Helical minibinder against a conserved Tepidicaulis protein: substitutions at the interface, one variant at a time

The binder covers one long face of a target helix, plus a little of the chain at either end. The middle of that face is mostly small and greasy (alanine, valine, isoleucine), one end has a polar patch of serine and asparagine, and the other finishes in a leucine and a glycine. The target is a conserved protein from Tepidicaulis, and the binder is a 94-residue minibinder with three helices. Every structure and every binding effect described here was computed, not measured at the bench.

Target sequence: MDRFAGSVDRLEALLNRRMAQGRKVGGGDAAGDLAGLRGDKARLEEELNVMKAEVRRLSTMNERASQDITSAVDGIRKILAAG
Starting binder sequence: SVEKLIKKAAKAYKKGIKYLAKAGGSSKLKRKGYRNLEDATKYLIAAARELIKFFDDAGDNSDKAKKSIKTNRRLIAAAQELTPQARRKIRANS

Co-folded model of the target and the binder:
């Protein structure tokens, strides 16, 4: 859980930096502006891929947690029925 | 977190089993055992709710995520049926 929140925080910081950088860049060269936007897009896509990988890892751990909960509920049910 | 809730459930479950194994005819120890099983059930419900929230917050619409949410909703329903059963056992030994 904490790694997921940390990844979201890093992505937010990256987006805030890019918005601030975009405001400070004056007009000018359209080819340079396009190249900068493509670079920003590629970096944001990489950060999304890192986040997606972390969500998959957490989902696998949480699937195991669901199995543990199932076993525990079944165990408790049997004990309460026996008594 | 989910991990902490499952650990609390496991601790309460082990205490519940230990009291019931010791109880013999003791109504007091039986009550303690069943109360700990009720506590374990409450922690399991909380853990399953946190798992649903995790999958909802992640925005993952995959079939795997949808099945996980459905599974945890079923676990909550099953565990909610155990709470009154535990309370009946506690009352029977009062």

In the starting model, binder helix 1 placed Ile6, Tyr13 and Ile17 along target residues Ala65, Ile69, Ile76 and Ile79. Helix 2 ran Leu37, Leu44, Leu51, Phe54 and Phe55 from target Ile79 down to Asn62 and Leu58. Helix 3 added polar contacts from Ser68 and Asn72, and its Lys89 reached target Gly83. Each variant below was compared with the baseline, meaning the best design so far.

1. The first variant was Ala48→Leu/Asp60→Ile. Ala48, on helix 2, only grazed target Ile69, and Asp60, in the loop after that helix, had no steady partner. The pair was expected to help, and both substitutions entered the baseline. Leu48 now packed against Ile69 and Ile60 against target Val55. Probably the added greasy surface suited these nonpolar neighbors, though the two effects can't be separated.

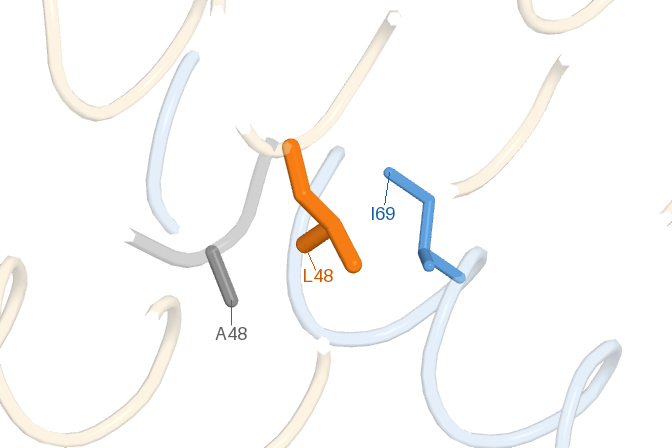
Close-up of Ala48→Leu beside target Ile69, with the old side chain in gray, the new one in orange and the target residue in blue. Only one of the repeated predictions is pictured each time, with dashes for its possible hydrogen bonds; the text goes by what most predictions agree on, which may be fewer bonds.

2. Next came Leu48→Tyr, at the position just filled, where leucine was packing against target Ile69. This was predicted to be severely damaging, so Leu48 stayed. The model no longer settled on a dependable placement for the complex, so new contacts can't be read from it. A likely reason is that tyrosine is too bulky for this spot.

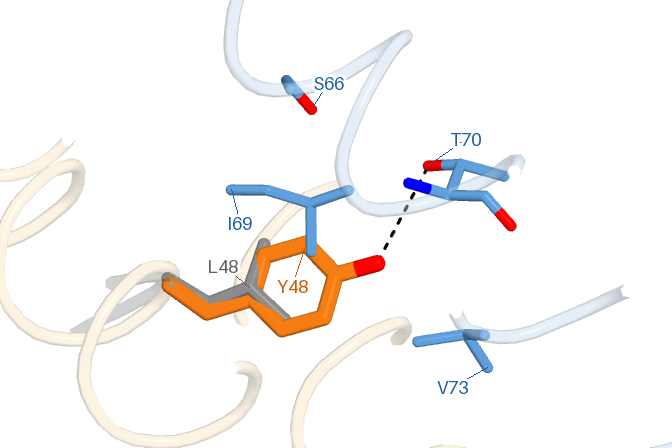
Close-up of Leu48→Tyr with target Ser66, Ile69, Thr70 and Val73.

3. This variant combined Ala47→Phe/Phe54→Tyr/Lys89→Ile. On helix 2, Ala47 lightly touched target Ile69, while Phe54 packed on Met1, Leu58 and Asn62. On helix 3, Lys89 lay against Leu80 and Gly83 and hydrogen-bonded to the backbone of Gly83. Predicted affinity decreased, and the baseline stood. Phe47 gained target Leu15 and Ile69, but Tyr54 kept only a faint touch on Leu58, Ile89 lost the hydrogen bond, and the whole binder shifted. The shift may reflect the bulk of Phe47, but no single substitution can be blamed.

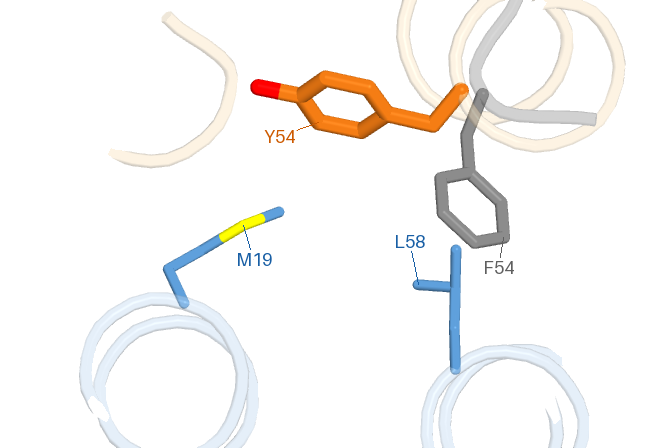
Close-up of Phe54→Tyr with target Met19 and Leu58, the old binder laid onto the new pose.

4. Glu50→Asp/Ala78→Asp followed. Glu50, on helix 2, came near target Met1, and Ala78, on helix 3, lightly touched Val73 and Arg77. The pair was predicted to be tolerated, with no real change in affinity, and was not carried forward. Asp50 lost its slight contact, while Asp78 formed a salt bridge with target Arg77, as opposite charges can. The contacts don't show why that brought no net gain.

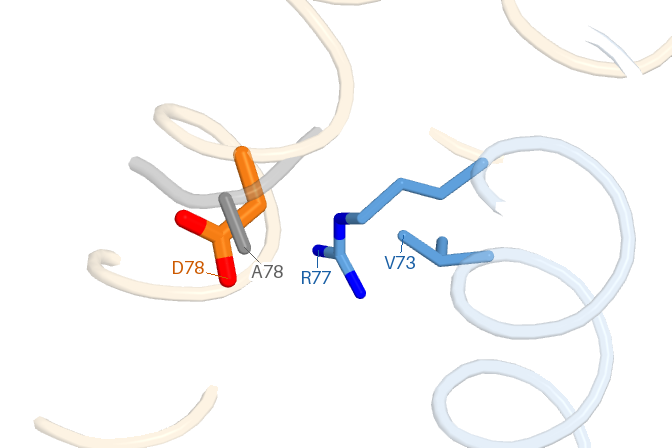
Close-up of Ala78→Asp with target Val73 and Arg77.

5. Leu51→Phe tested the lower part of helix 2, where leucine packed on target Asn62, Ala65 and Ser66. The substitution was expected to hurt, and Leu51 was kept. Phe51 moved its contacts to Met61 and Asn62, and binder Ile6 and Leu44 lost their packing on Ile69 and Ala72, respectively. The larger ring probably crowded a place that leucine filled well.

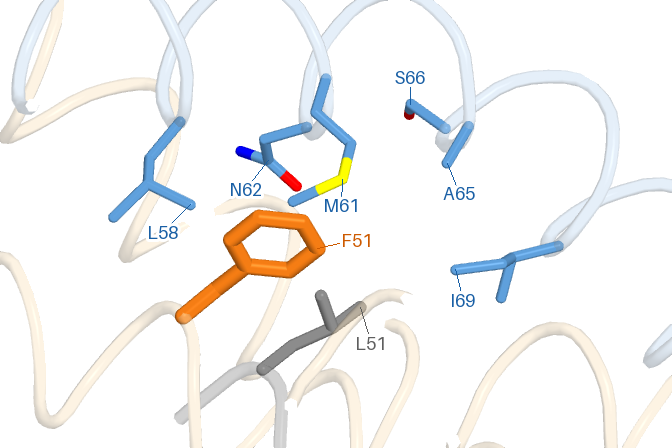
Close-up of Leu51→Phe with target Leu58, Met61, Asn62, Ala65, Ser66 and Ile69.

6. Here the variant was Leu20→Ile/Leu37→Glu/Ala79→Val. Leu37, on helix 2, packed on target Ile79; Leu20, on helix 1, only brushed that same residue, and Ala79, on helix 3, brushed Val73. Together they were predicted to destabilize the complex, and none was kept. Glu37 still lay against Ile79, but binder Tyr13 moved from Ile79 to Gly75. A charged side chain is a poor match for isoleucine, which makes Glu37 a suspect but not a proven cause.

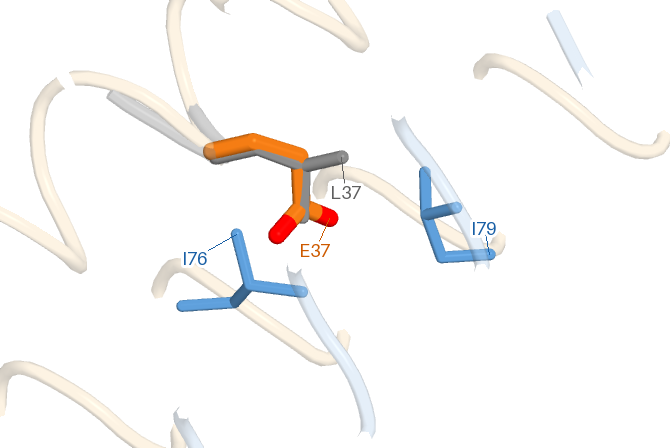
Close-up of Leu37→Glu with target Ile76 and Ile79, the old binder laid onto the new pose.

7. Phe54→Ala cut back the helix 2 ring that packed on target Met1, Leu58 and Asn62. Predicted affinity increased, and Ala54 joined the baseline. Alanine barely reached Leu58, yet binder Ser68 and Asn72 both gained hydrogen bonds to target Asn62. Losing a large side chain may have given these polar groups room, so the phenylalanine's broad contact was evidently not essential in the model.

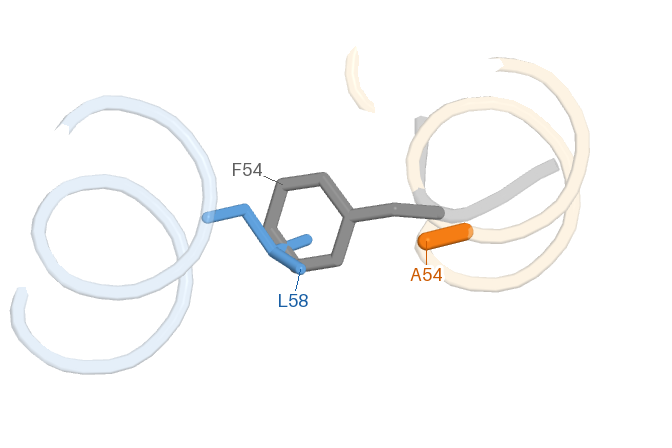
Close-up of Phe54→Ala with target Leu58, the old binder laid onto the new pose.

8. Ile17→Leu/Ala47→Ser/Leu48→Thr changed three residues facing the greasy stretch. Ile17, on helix 1, packed on target Ile79; on helix 2, Ala47 touched Ile69 lightly and Leu48 packed on it. The combination was expected to reduce affinity, and all three were dropped. Leu17 held its contact and Ser47 stayed marginal, but Thr48 only brushed Ile69. Threonine is smaller and more polar than leucine, which may account for part of the loss.

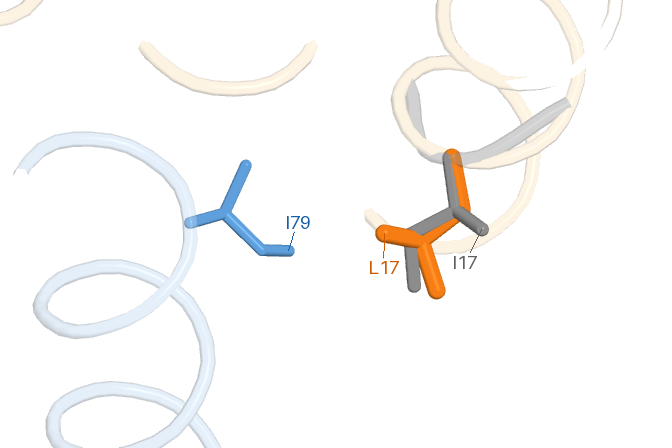
Close-up of Ile17→Leu with target Ile79, the old binder laid onto the new pose.

9. Asn72→Leu, on helix 3, replaced a side chain that hydrogen-bonded to target Asn62 and Ser66. Predicted affinity hardly moved, and Asn72 remained. Leu72 merely brushed the same two residues and could not replace the hydrogen bonds. Those bonds therefore seem to have added little on balance in this model.

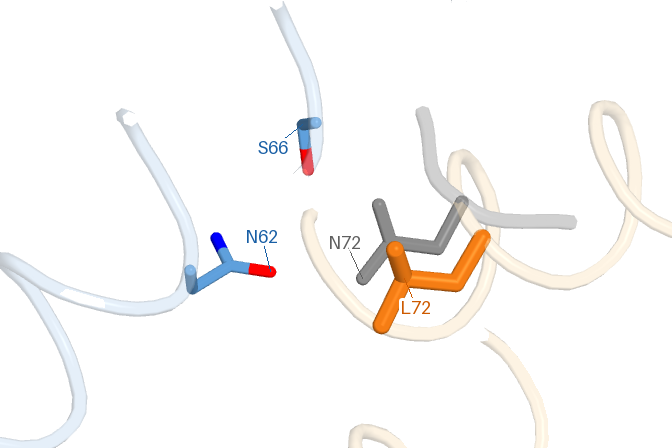
Close-up of Asn72→Leu with target Asn62 and Ser66.

10. Leu51→Lys returned to helix 2, where leucine now packed on target Met61, Asn62 and Ala65. The change was predicted to be damaging, and Leu51 stayed. Lys51 hydrogen-bonded to Asn62, including its backbone, and to Ser66. Meanwhile Phe55 lost its packing on Asn62, Ile60 lost Val55, and Asn72 lost its bond to Asn62. New polar contacts probably did not repay the lost greasy ones.

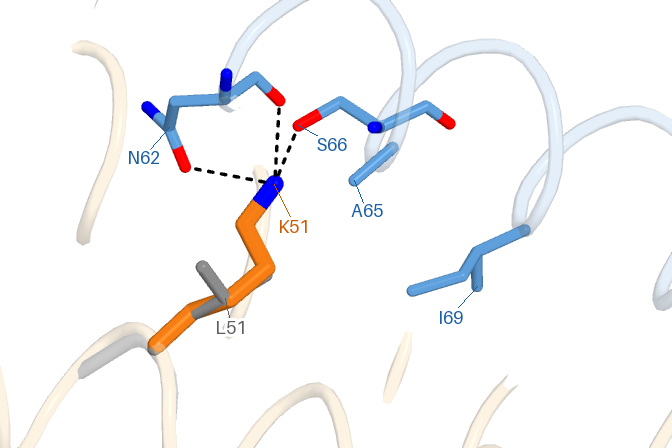
Close-up of Leu51→Lys with target Asn62, Ala65, Ser66 and Ile69, the old binder laid onto the new pose.

11. Gly59→Tyr/Ile60→Tyr altered the loop after helix 2. Gly59 sat lightly near target Asp2 and Phe4, while Ile60 packed on Val55. Together they were predicted to weaken binding severely, and neither was adopted. Tyr59 packed on Val55 and hydrogen-bonded to its backbone, and Tyr60 turned to Phe4. Despite these contacts the loop may not have accommodated two bulky rings; which one did more harm is unknown.

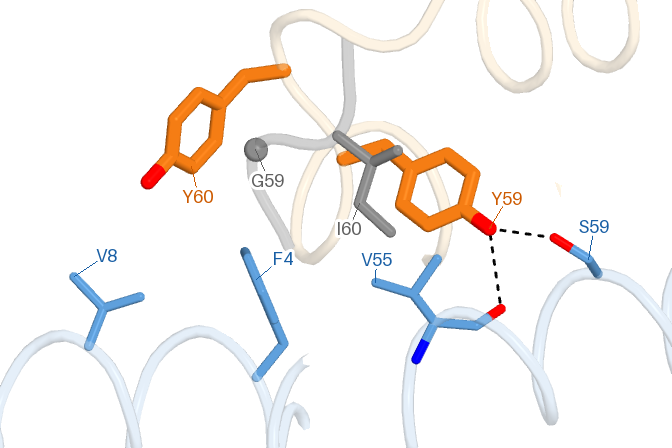
Close-up of Gly59→Tyr/Ile60→Tyr with target Phe4, Val8, Val55 and Ser59, the old binder laid onto the new pose.

12. Ile6→Val/Ile17→Val trimmed two helix 1 residues, the first packed on target Ala65 and Ile69, the second on Ile79. The pair was predicted to be neutral, and the isoleucines were retained. Val6 kept Ile69 but not Ala65, Val17 only grazed Ile79, and binder Val2 picked up Met61. Valine is smaller but still greasy, which may be why the cost was negligible.

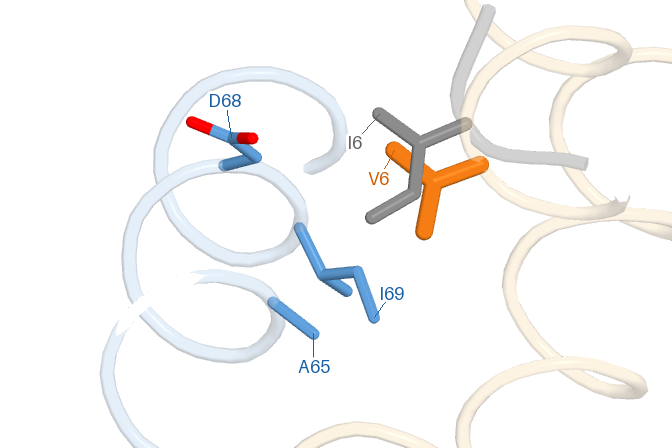
Close-up of Ile6→Val with target Ala65, Asp68 and Ile69.

13. Leu82→Asn, on helix 3, replaced a leucine packed on target Val73, Ile76, Arg77 and Leu80. No meaningful change in affinity was predicted, and Leu82 stayed. Asn82 kept the last three neighbors and hydrogen-bonded to the backbone of Val73, while binder Ala79 and Gln85 added packing on Val73 and Leu80. The new contacts may have offset the lost greasy surface.

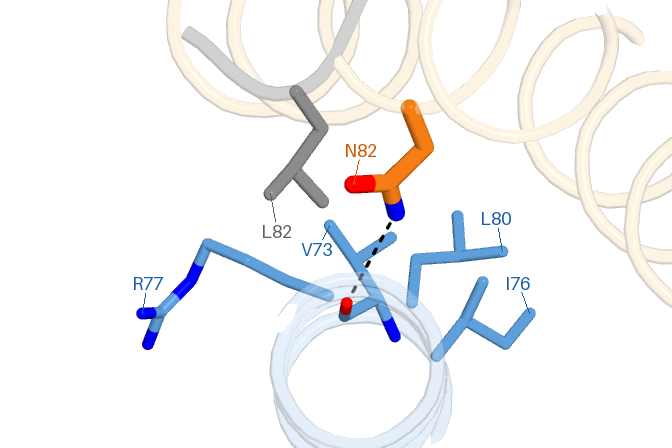
Close-up of Leu82→Asn with target Val73, Ile76, Arg77 and Leu80.

14. Phe55→Leu/Ala58→Gln changed the end of helix 2. Phe55 packed on target Leu58 and Asn62, and Ala58 shared a backbone-to-backbone hydrogen bond with Phe4. The pair was expected to hurt, and both original residues were kept. Leu55 scarcely touched Asn62, and Gln58 packed on Leu58. The smaller side chain at 55 probably covered less of the target, though the contribution of Gln58 is not isolated.

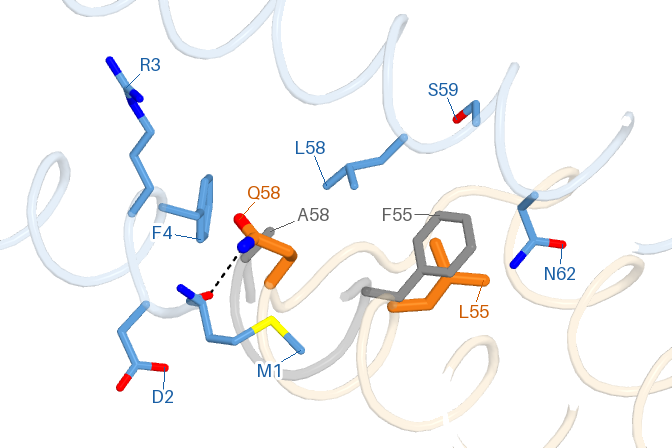
Close-up of Phe55→Leu/Ala58→Gln with target Met1, Asp2, Arg3, Phe4, Leu58, Ser59 and Asn62.

15. Leu37→Phe revisited the helix 2 leucine, by now packed on target Ile76 and Ile79. It was predicted to be tolerated, with affinity essentially level, and Leu37 was retained. Phe37 rested on the same two isoleucines, and binder Gln85 gained Leu80. One greasy side chain seems to have stood in for another.

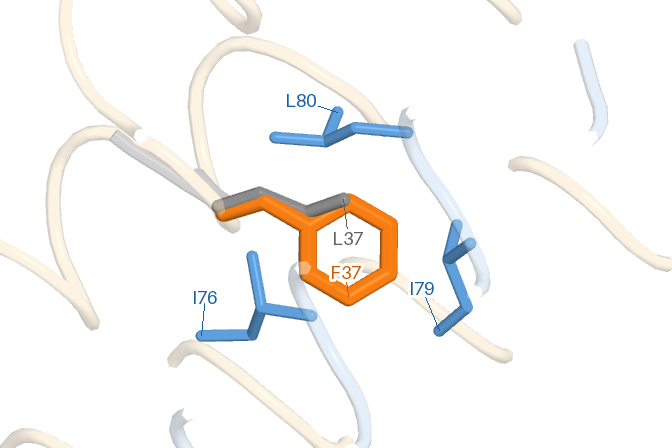
Close-up of Leu37→Phe with target Ile76, Ile79 and Leu80.

16. Tyr13→Glu/Ser68→Gln/Asn72→Asp brought three polar replacements. Tyr13, on helix 1, packed on target Ile76 and Ile79; on helix 3, Ser68 hydrogen-bonded to Asn62, and Asn72 to Asn62 and Ser66. The trio was predicted to be advantageous, and all three entered the baseline. Gln68 packed on Ser59 and Asn62 and hydrogen-bonded to Ser59, including its backbone. Asp72 kept only Asn62, and Glu13 only Ile76. Gln68's longer polar side chain is a plausible source of the gain, but the trio was never split.

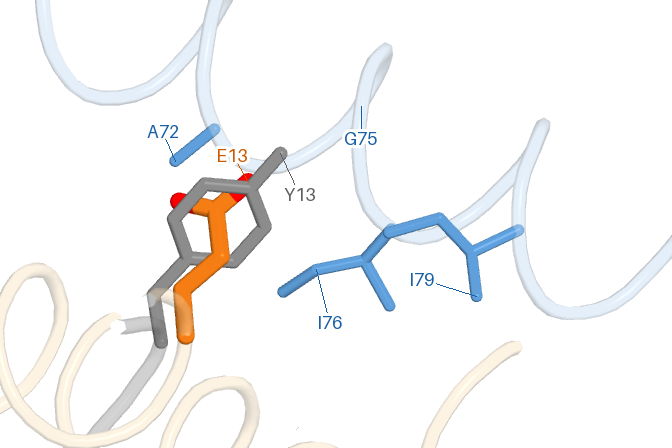
Close-up of Tyr13→Glu with target Ala72, Gly75, Ile76 and Ile79.

17. Phe55→Met/Leu75→Lys paired helix 2 with helix 3. Phe55 packed on target Leu58, Ser59 and Asn62, and Leu75 on Thr70. Predicted affinity decreased, and neither substitution was kept. Met55 held only Leu58, whereas Lys75 hydrogen-bonded to Ser66, including its backbone, and to Thr70. The lost aromatic surface at 55 may have outweighed the added polar contacts, but the two effects remain entangled.

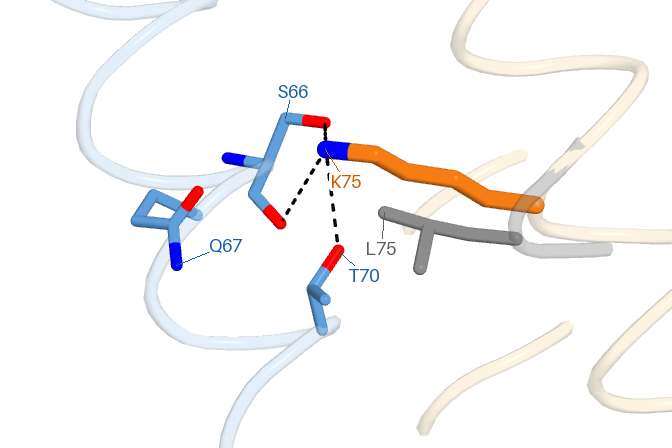
Close-up of Leu75→Lys with target Ser66, Gln67 and Thr70, the old binder laid onto the new pose.

The best design overall was therefore the baseline after variant 16, carrying Tyr13→Glu, Ala48→Leu, Phe54→Ala, Asp60→Ile, Ser68→Gln and Asn72→Asp. Its predicted affinity was far better than that of the starting design.

Final binder sequence: SVEKLIKKAAKAEKKGIKYLAKAGGSSKLKRKGYRNLEDATKYLIAALRELIKAFDDAGINSDKAKKQIKTDRRLIAAAQELTPQARRKIRANS

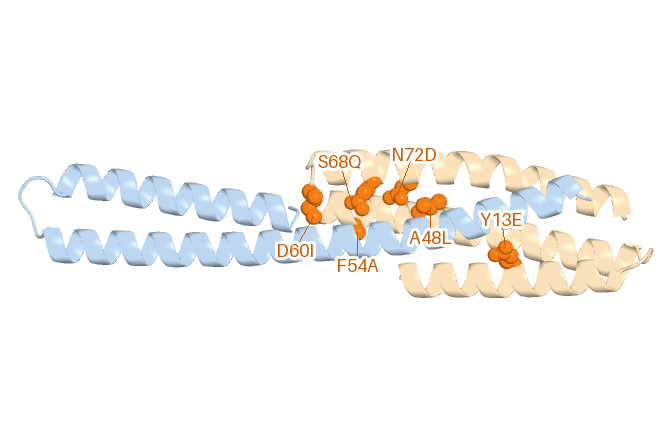
The whole final complex, with the target in pale blue, the binder in pale orange and the side chains that differ from the start as orange spheres.

What this target wants from a binder, as far as the predictions go, is a greasy helix 2 with polar contacts beside it. Leucine is favored at 51, where phenylalanine and lysine each hurt on their own. Leucine also suits 48, against target Ile69: tyrosine there was severely damaging, and threonine appeared in a losing combination. Position 37, over Ile76 and Ile79, accepted leucine or phenylalanine, while glutamate is suspect.

Phenylalanine is the best supported choice at 55, near Leu58, Ser59 and Asn62, although leucine and methionine were tried only alongside other changes. At 54 the models favor small alanine over phenylalanine. Isoleucine at 60 came in with a winning pair, and bulky tyrosines in that loop look risky.

Around target Ser59 and Asn62, the predictions favor polar side chains from helix 3, with glutamine at 68 and aspartate at 72, though those arrived together with Glu13. Positions 6, 17, 72 and 82 tolerated some modest changes, so they look like places to adjust other properties. The main things to avoid are oversized rings at 48 and 51, and trading well-packed greasy contacts for new hydrogen bonds on the assumption that more bonds must raise the predicted affinity.